# Substitutions in a minibinder against a Uup C-terminal domain protein

The surface this binder covers is mostly helical, with a stretch of loop near the N-terminus, and it mixes nonpolar, polar and charged side chains. It belongs to an ABC transporter Uup C-terminal domain-containing protein from a Chloroflexota bacterium.

Target: MGEDDGDKLLPGEASSAHSGDADDARRWFETYDELCRLKQQILTDLESQKVRVPPEGDAEVKDDEAMLRDEYERLLERRNFWHAEFESRQGR

Starting minibinder, 87 residues: MSKRKKRILAIFFIELILAGVSPRILFLVLEKMGVNPKDLEEFISDIDEIFKEMKEEEENPEVKEELEEIEKKIKEILKKYYEIFNS

Predicted starting complex, target first:
């Protein structure tokens, strides 16, 4: 029932939201930025069908692609959120 | 692999598992990050400490329990990847 719910915060993220520490916000921005870059590369590789997987997991690649696109947009929103928090916590 | 990179990799696996993607995406992550077998061995050997730190940071007991289940799943998947990579 809630698999596509918007409540997929990473461990420790909620605590950092309450800390007010600019370094916490910067670290979360950098984490999400790296996640976005990696997911974008994976989506590109899936489109080109360059993926090699173990035999047990060779099904449903296209379903995974759609799921990754949805998550990529969510990660971008989280990255932008933490970027704004970093600027706010610095007083700019 | 640095501790920061190991933590980011662990966080990425958590995000993928919570999103419900298949294990094949986890193998893609390893390939894209350029993880070699030695780095993978380090990650597997350090994963308990990485997850211990994440659980200590988490206040919600349901999330702590979920992290334990995710850790078991990640270890199982990485073990299969390692066996295939080295066979």
């Amino acid at each position: 029932m809630g698999e596509d719910d918007g409540d997929k915060l990473l461990p420790g993220e909620a605590s950092s939201a309450h800390s007010g520490d600019a370094d916490d916000a910067r670290r979360w921005f950098e984490t999400y930025d790296e996640l976005c870059r990696l997911k974008q590369q994976i989506l590109t590789d899936l489109e080109s069908q360059k993926v090699r997987v173990p035999p047990e997991g060779d099904a449903e690649v296209k379903d995974d692609e759609a799921m990754l696109r949805d998550e990529y947009e969510r990660l971008l929103e989280r990255r932008n959120f933490w970027h704004a928090e970093f600027e706010s916590r610095q007083g700019r | 692999m640095s501790k920061r990179k190991k933590r980011i990799l662990a966080i990425f696996f958590i995000e993928l598992i919570l999103a419900g993607v298949s294990p094949r995406i986890l193998f893609l992550v390893l390939e894209k990050m350029g993880v070699n077998p030695k780095d993978l061995e380090e990650f597997i050997s350090d994963i308990d400490e990485i997850f211990k730190e994440m659980k200590e940071e988490e206040e919600n007991p349901e999330v702590k329990e979920e992290l334990e289940e995710i850790e078991k799943k990640i270890k199982e998947i990485l073990k299969k990847y390692y066996e295939i990579f080295n066979s």

All structures and outcomes here are computed predictions that have not been tested experimentally. Each trial modifies the current lead, the best design so far, beginning with this sequence.

## Trial 1: R24→F + V29→T + K80→E

Problem: What happens to affinity when R24→F + V29→T + K80→E is introduced?

Solution: Predicted affinity holds steady. Neither the starting design nor this variant of helices 2 and 4 docks reliably, so there are no contacts to compare. The start remains the current lead.

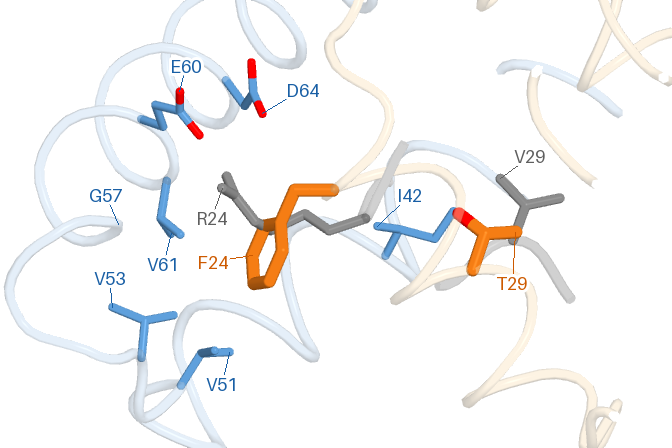
R24→F + V29→T near target I42, V61 and D64, with old side chains gray, new ones orange and target residues blue. Here and below, any dashes link polar atoms that lie close in one sampled model; some don't hold up in repeat predictions, and the text doesn't count them.

## Trial 2: L18→E + F27→Y + L67→K

Problem: Is binding gained or reduced with L18→E + F27→Y + L67→K?

Solution: Reduced, in the prediction, so the set is dropped. It adds polarity to helices 1, 2 and 4, but without a dependable placement the cause is unclear.

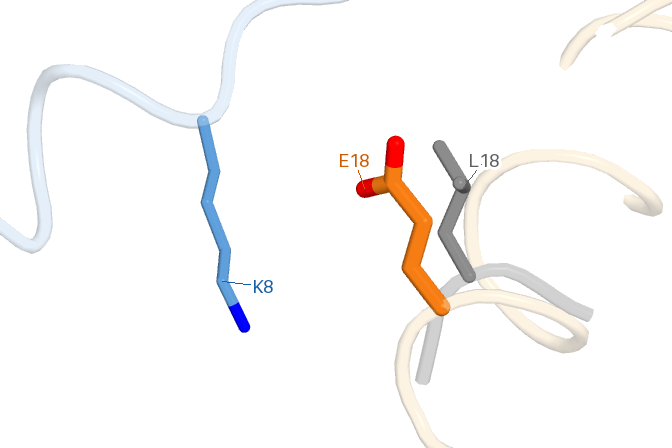
L18→E beside target K8.

## Trial 3: R4→F + F12→Y + S22→F

Problem: If we make R4→F + F12→Y + S22→F, do we lose affinity?

Solution: No, predicted affinity is about the same. These substitutions in helix 1 and the following loop leave the binder's placement uncertain and are not kept.

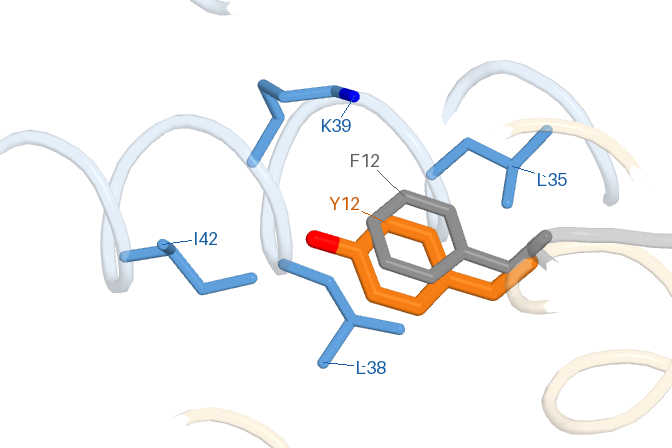
F12→Y near target L35, L38 and K39.

## Trial 4: K32→I + M33→L

Problem: Is the K32→I + M33→L variant stronger or weaker than the current lead?

Solution: Neither; it is predicted to be on par. With these helix 2 neighbors replaced, the binder still finds no definite position, and the current lead stands.

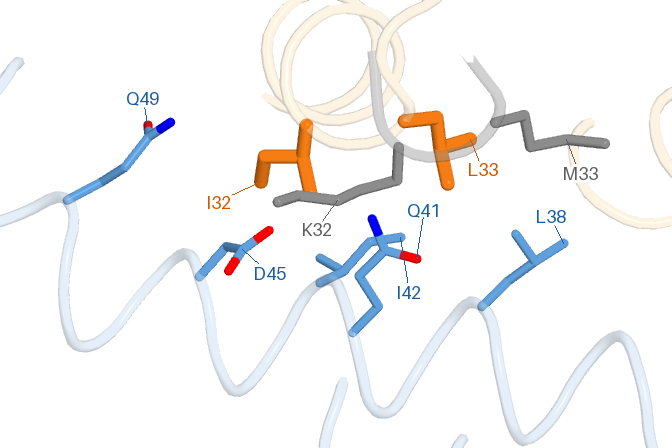
K32→I + M33→L near target L38, I42 and D45.

## Trial 5: F12→L + M54→I

Problem: Assume F12→L + M54→I is introduced. Is binding predicted to drop?

Solution: No, it is predicted to rise, and this becomes the current lead. The binder now has a defined position. Its L12, in helix 1, rests against target L35, L38 and K39, while its I54, in helix 3, meets target loop residue P11. Both aliphatic side chains suit these largely nonpolar contacts, but they arrive together, so neither earns sole credit.

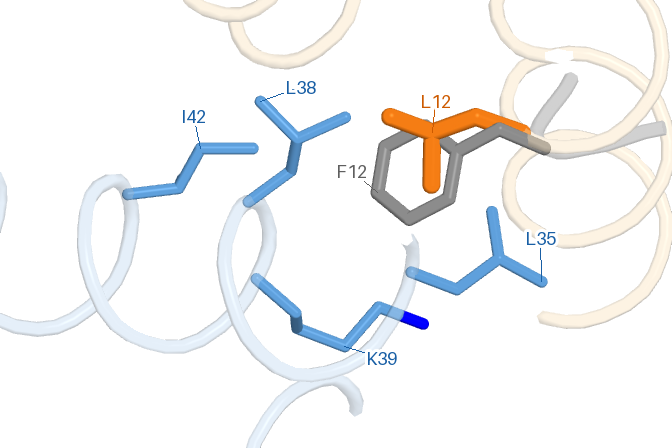
F12→L near target L35, L38 and K39.

## Trial 6: L18→V + L67→I

Problem: What does L18→V + L67→I do to affinity?

Solution: Modelled affinity holds steady, and the pair is not kept. Binder position 18 grazes target M1 instead of K8. In helix 4, isoleucine meets target P11 as leucine does, suggesting either serves. Binder I11 loses contact with target L35 at no evident cost.

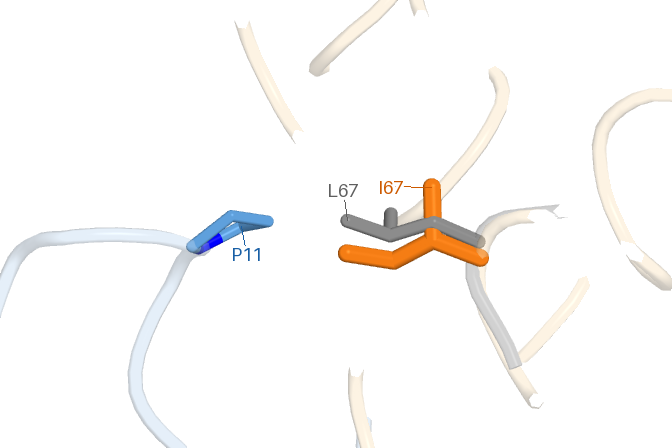
L67→I beside target P11.

## Trial 7: L12→Y

Problem: Is binding gained or reduced with L12→Y?

Solution: Neither; predicted binding is unchanged. Tyrosine covers the same target L35, L38 and K39 and adds a hydrogen bond to the K39 backbone. The site seems to have room for a ring without rewarding it, and leucine stays.

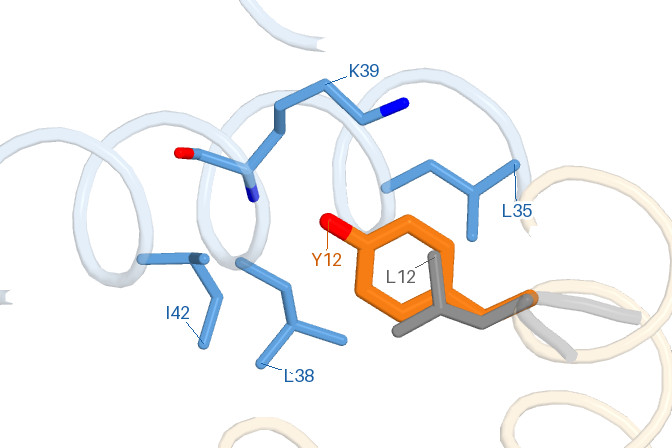
L12→Y with target L35, L38 and K39.

## Trial 8: K32→R

Problem: If we make K32→R, do we lose affinity?

Solution: No, computed affinity is maintained. Either positive side chain lies against target Q41 and forms a salt bridge with target D45. Elsewhere, binder R24 gains a hydrogen bond to target Q49, while binder I11 leaves target L35. The current lead stands.

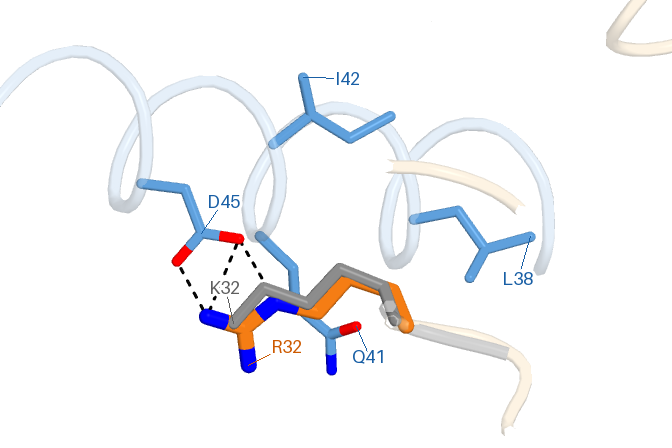
K32→R beside target Q41 and D45.

## Trial 9: E15→V + I54→D

Problem: Is the E15→V + I54→D variant stronger or weaker than the current lead?

Solution: Far weaker in the prediction, and it is discarded. The binder no longer docks reliably. Valine cannot reproduce the salt bridge from binder E15 to target K39, and aspartate puts a charge where binder I54 covers target P11. Either or both could be responsible.

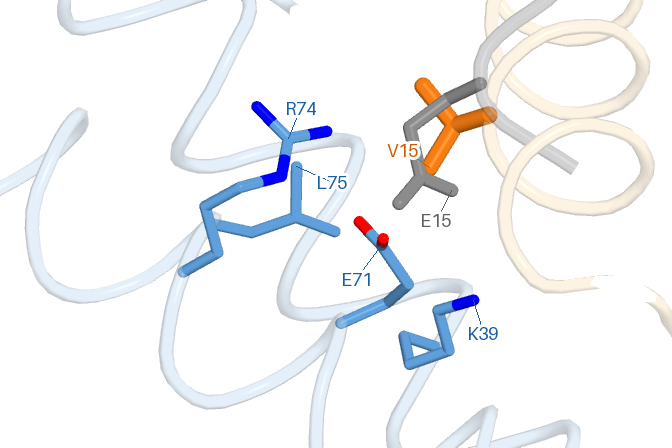
E15→V near target K39, E71 and L75.

## Trial 10: E58→Q

Problem: Assume E58→Q is introduced. Is binding predicted to drop?

Solution: Yes, it is predicted to drop, so glutamate stays. Binder E58, in a loop, hydrogen-bonds to the backbone of target G12, and with glutamine the whole placement becomes uncertain. The two are similar in size, so the charged carboxylate may be the better partner for that backbone.

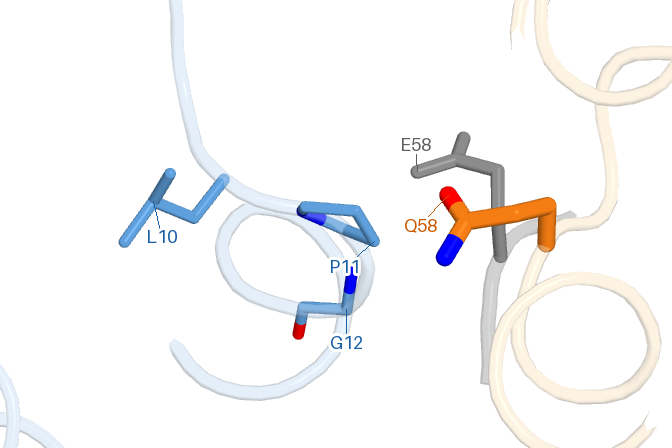
E58→Q beside target L10, P11 and G12.

## Trial 11: K32→I

Problem: What happens to affinity when K32→I is introduced?

Solution: Predicted affinity holds steady, leaving the current lead in place. Isoleucine gives up the salt bridge to target D45 but still touches Q41 and D45 and also reaches target I42. Binder L28 gains contact with D45 too. The added packing plausibly offsets the lost charge pair.

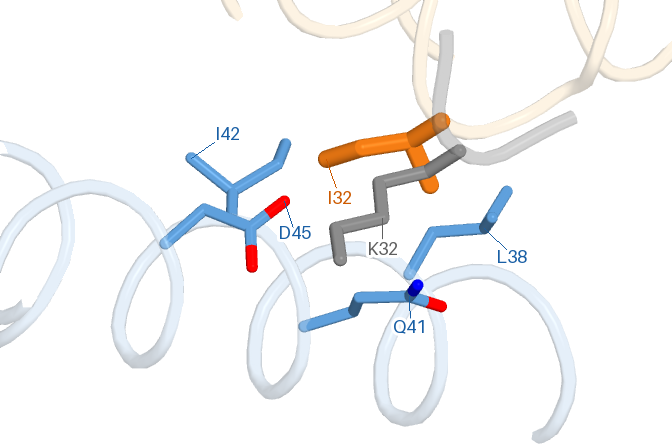
K32→I with target Q41, I42 and D45.

## Trial 12: E15→D + E57→I + L67→G

Problem: Is binding gained or reduced with E15→D + E57→I + L67→G?

Solution: Predicted binding is greatly reduced, and the set is dropped. No dependable placement remains. The shorter aspartate may not reach target K39, while glycine removes the side chain lying on target P11 and may loosen helix 4. Binder E57 only skims target P11 and G12, but its share cannot be separated.

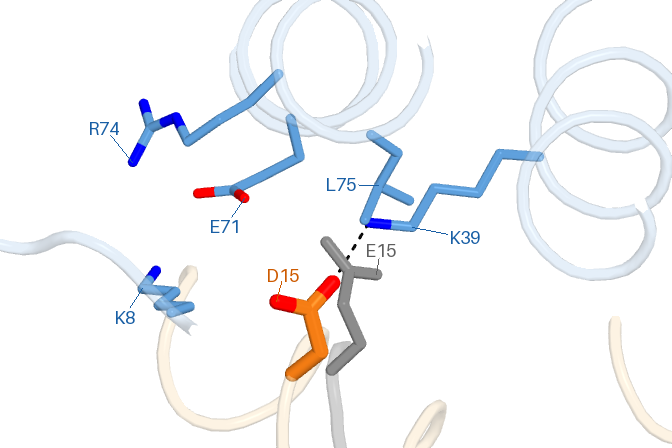
E15→D near target K39, E71 and R74.

## Trial 13: R24→F

Problem: If we make R24→F, do we lose affinity?

Solution: No, modelled affinity is preserved. A salt bridge to target D64 gives way to glancing contacts with target P54, E60 and V61, and binder I11 parts from target L35. That bridge appears dispensable, but phenylalanine brings no advantage and is not kept.

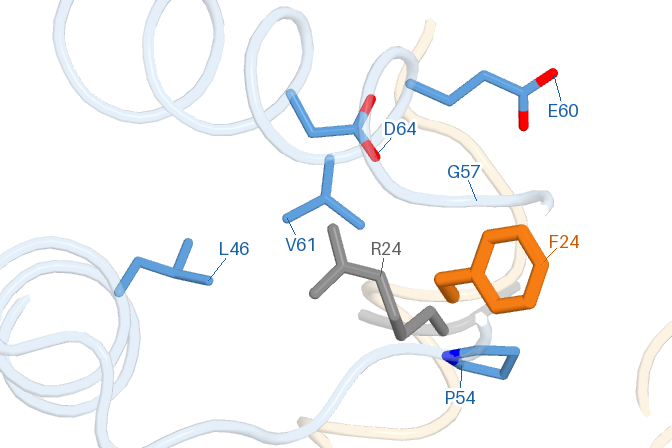
R24→F near target P54, E60, V61 and D64.

## Trial 14: E66→Q

Problem: Is the E66→Q variant stronger or weaker than the current lead?

Solution: Neither; it is predicted to be on par and is set aside. This helix 4 position has no lasting target contact with either side chain, which probably explains the tolerance. Binder I11 again loses target L35.

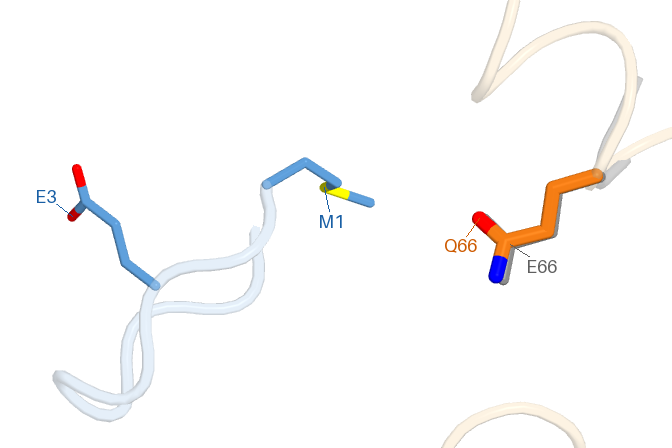
E66→Q with target M1 and E3.

## Trial 15: R4→W

Problem: Assume R4→W is introduced. Is binding predicted to drop?

Solution: No, it is predicted to rise, and W4 joins the current lead. Early in helix 1, arginine forms a salt bridge with target E34, whereas tryptophan lies against that residue. Exposed charge pairs often contribute little in water, and the broad ring may gain more by covering the glutamate's carbon chain.

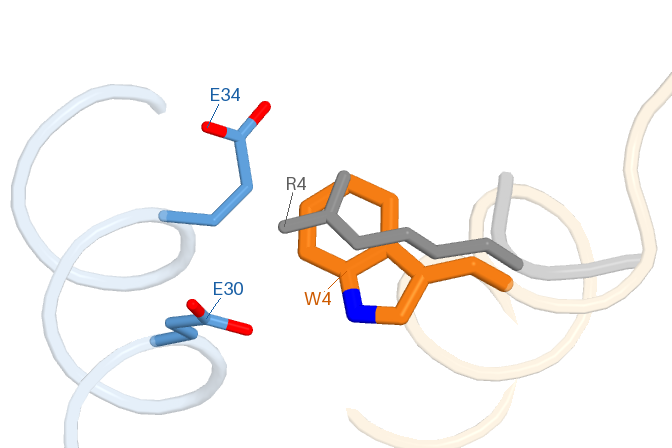
R4→W beside target E30 and E34.

## Trial 16: A19→G + K32→I + I44→L

Problem: What does A19→G + K32→I + I44→L do to affinity?

Solution: Predicted affinity rises, and all three are carried forward. Binder A19 brushes target M67 and E71, glycine brushes only M67, and binder position 44 has no persistent target contact. Binder I32 again trades the salt bridge to target D45 for contact with target I42, as binder L28 meets D45. That trade alone is neutral in trial 11, so the contacts do not identify the source of the gain.

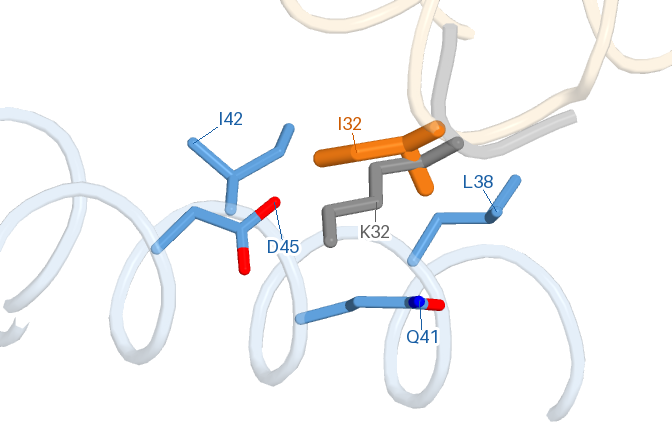
K32→I near target L38, Q41, I42 and D45.

## Trial 17: E15→Q + R24→F

Problem: Is binding gained or reduced with E15→Q + R24→F?

Solution: Neither; computed binding is unchanged, and the pair is not kept. Glutamine replaces the salt bridge to target K39 with a hydrogen bond, touches target L10 and removes a like charge near target E71. Phenylalanine loses the bridge to target D64 but adds target V53 alongside V61. Other contacts shift too, including a lost hydrogen bond from binder S22 to target E60. Gains and losses may cancel.

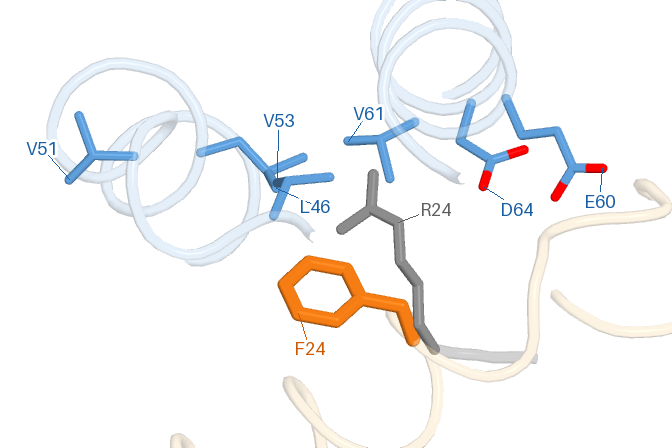
R24→F near target V53, V61 and D64.

## Trial 18: I11→L

Problem: If we make I11→L, do we lose affinity?

Solution: No, we are predicted to gain it, and L11 is kept. In helix 1, isoleucine sits against target L10 and L35, while leucine only grazes target L10, P11 and T31. Binder L28 also loses target L46. These lighter contacts do not explain the improvement.

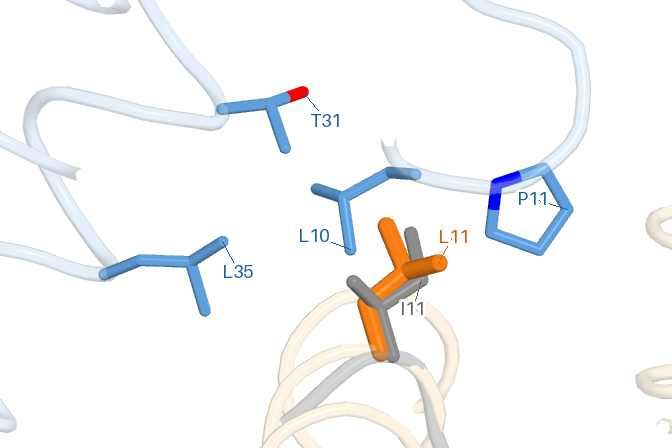
I11→L with target L10, P11, T31 and L35.

## The resulting design

The best design carries R4→W + I11→L + F12→L + A19→G + K32→I + I44→L + M54→I. It has a confidently modelled interface and is predicted to bind far better than the start.

Final sequence: MSKWKKRILALLFIELILGGVSPRILFLVLEIMGVNPKDLEEFLSDIDEIFKEIKEEEENPEVKEELEEIEKKIKEILKKYYEIFNS

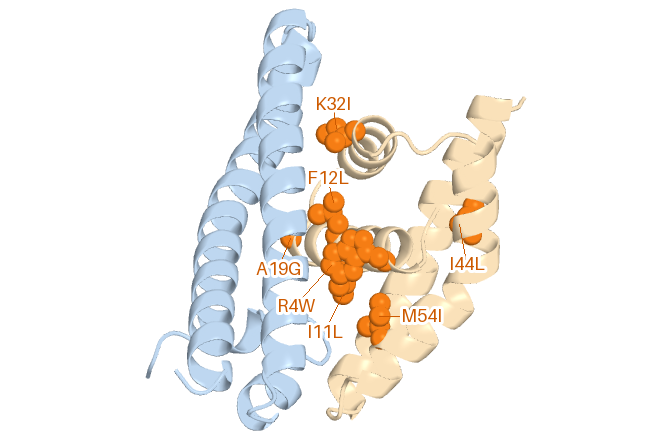
The whole complex, with the target pale blue, the binder pale orange and substituted side chains as orange spheres.

## What this target wants from a binder

The predictions favor a nonpolar face against the target's helices. Binder W4, I8 and L12 cover target E30, T31, E34, L35 and L38. Tryptophan is preferred to arginine at 4 and leucine to isoleucine at 11, while 12 also accepts tyrosine. Binder V21, I25, L28, V29, I32 and M33 extend this face over target L38, I42, D45, L46 and L68.

At the target's loop, the predictions favor aliphatic side chains at binder 54 and 67 against P11, and glutamate at binder 58 for the G12 backbone. Further hydrogen bonds link binder E59 to target S15 and binder S22 to target E60 and D64. Binder position 15 appears to suit a polar side chain long enough to reach target K39, either glutamate or glutamine.

Salt bridges from binder positions 4, 24 and 32 look replaceable. The predictions argue against E58→Q and, less certainly because they are tested only in combinations, against shorter side chains at 15, aspartate at 54, and glycine or lysine at 67.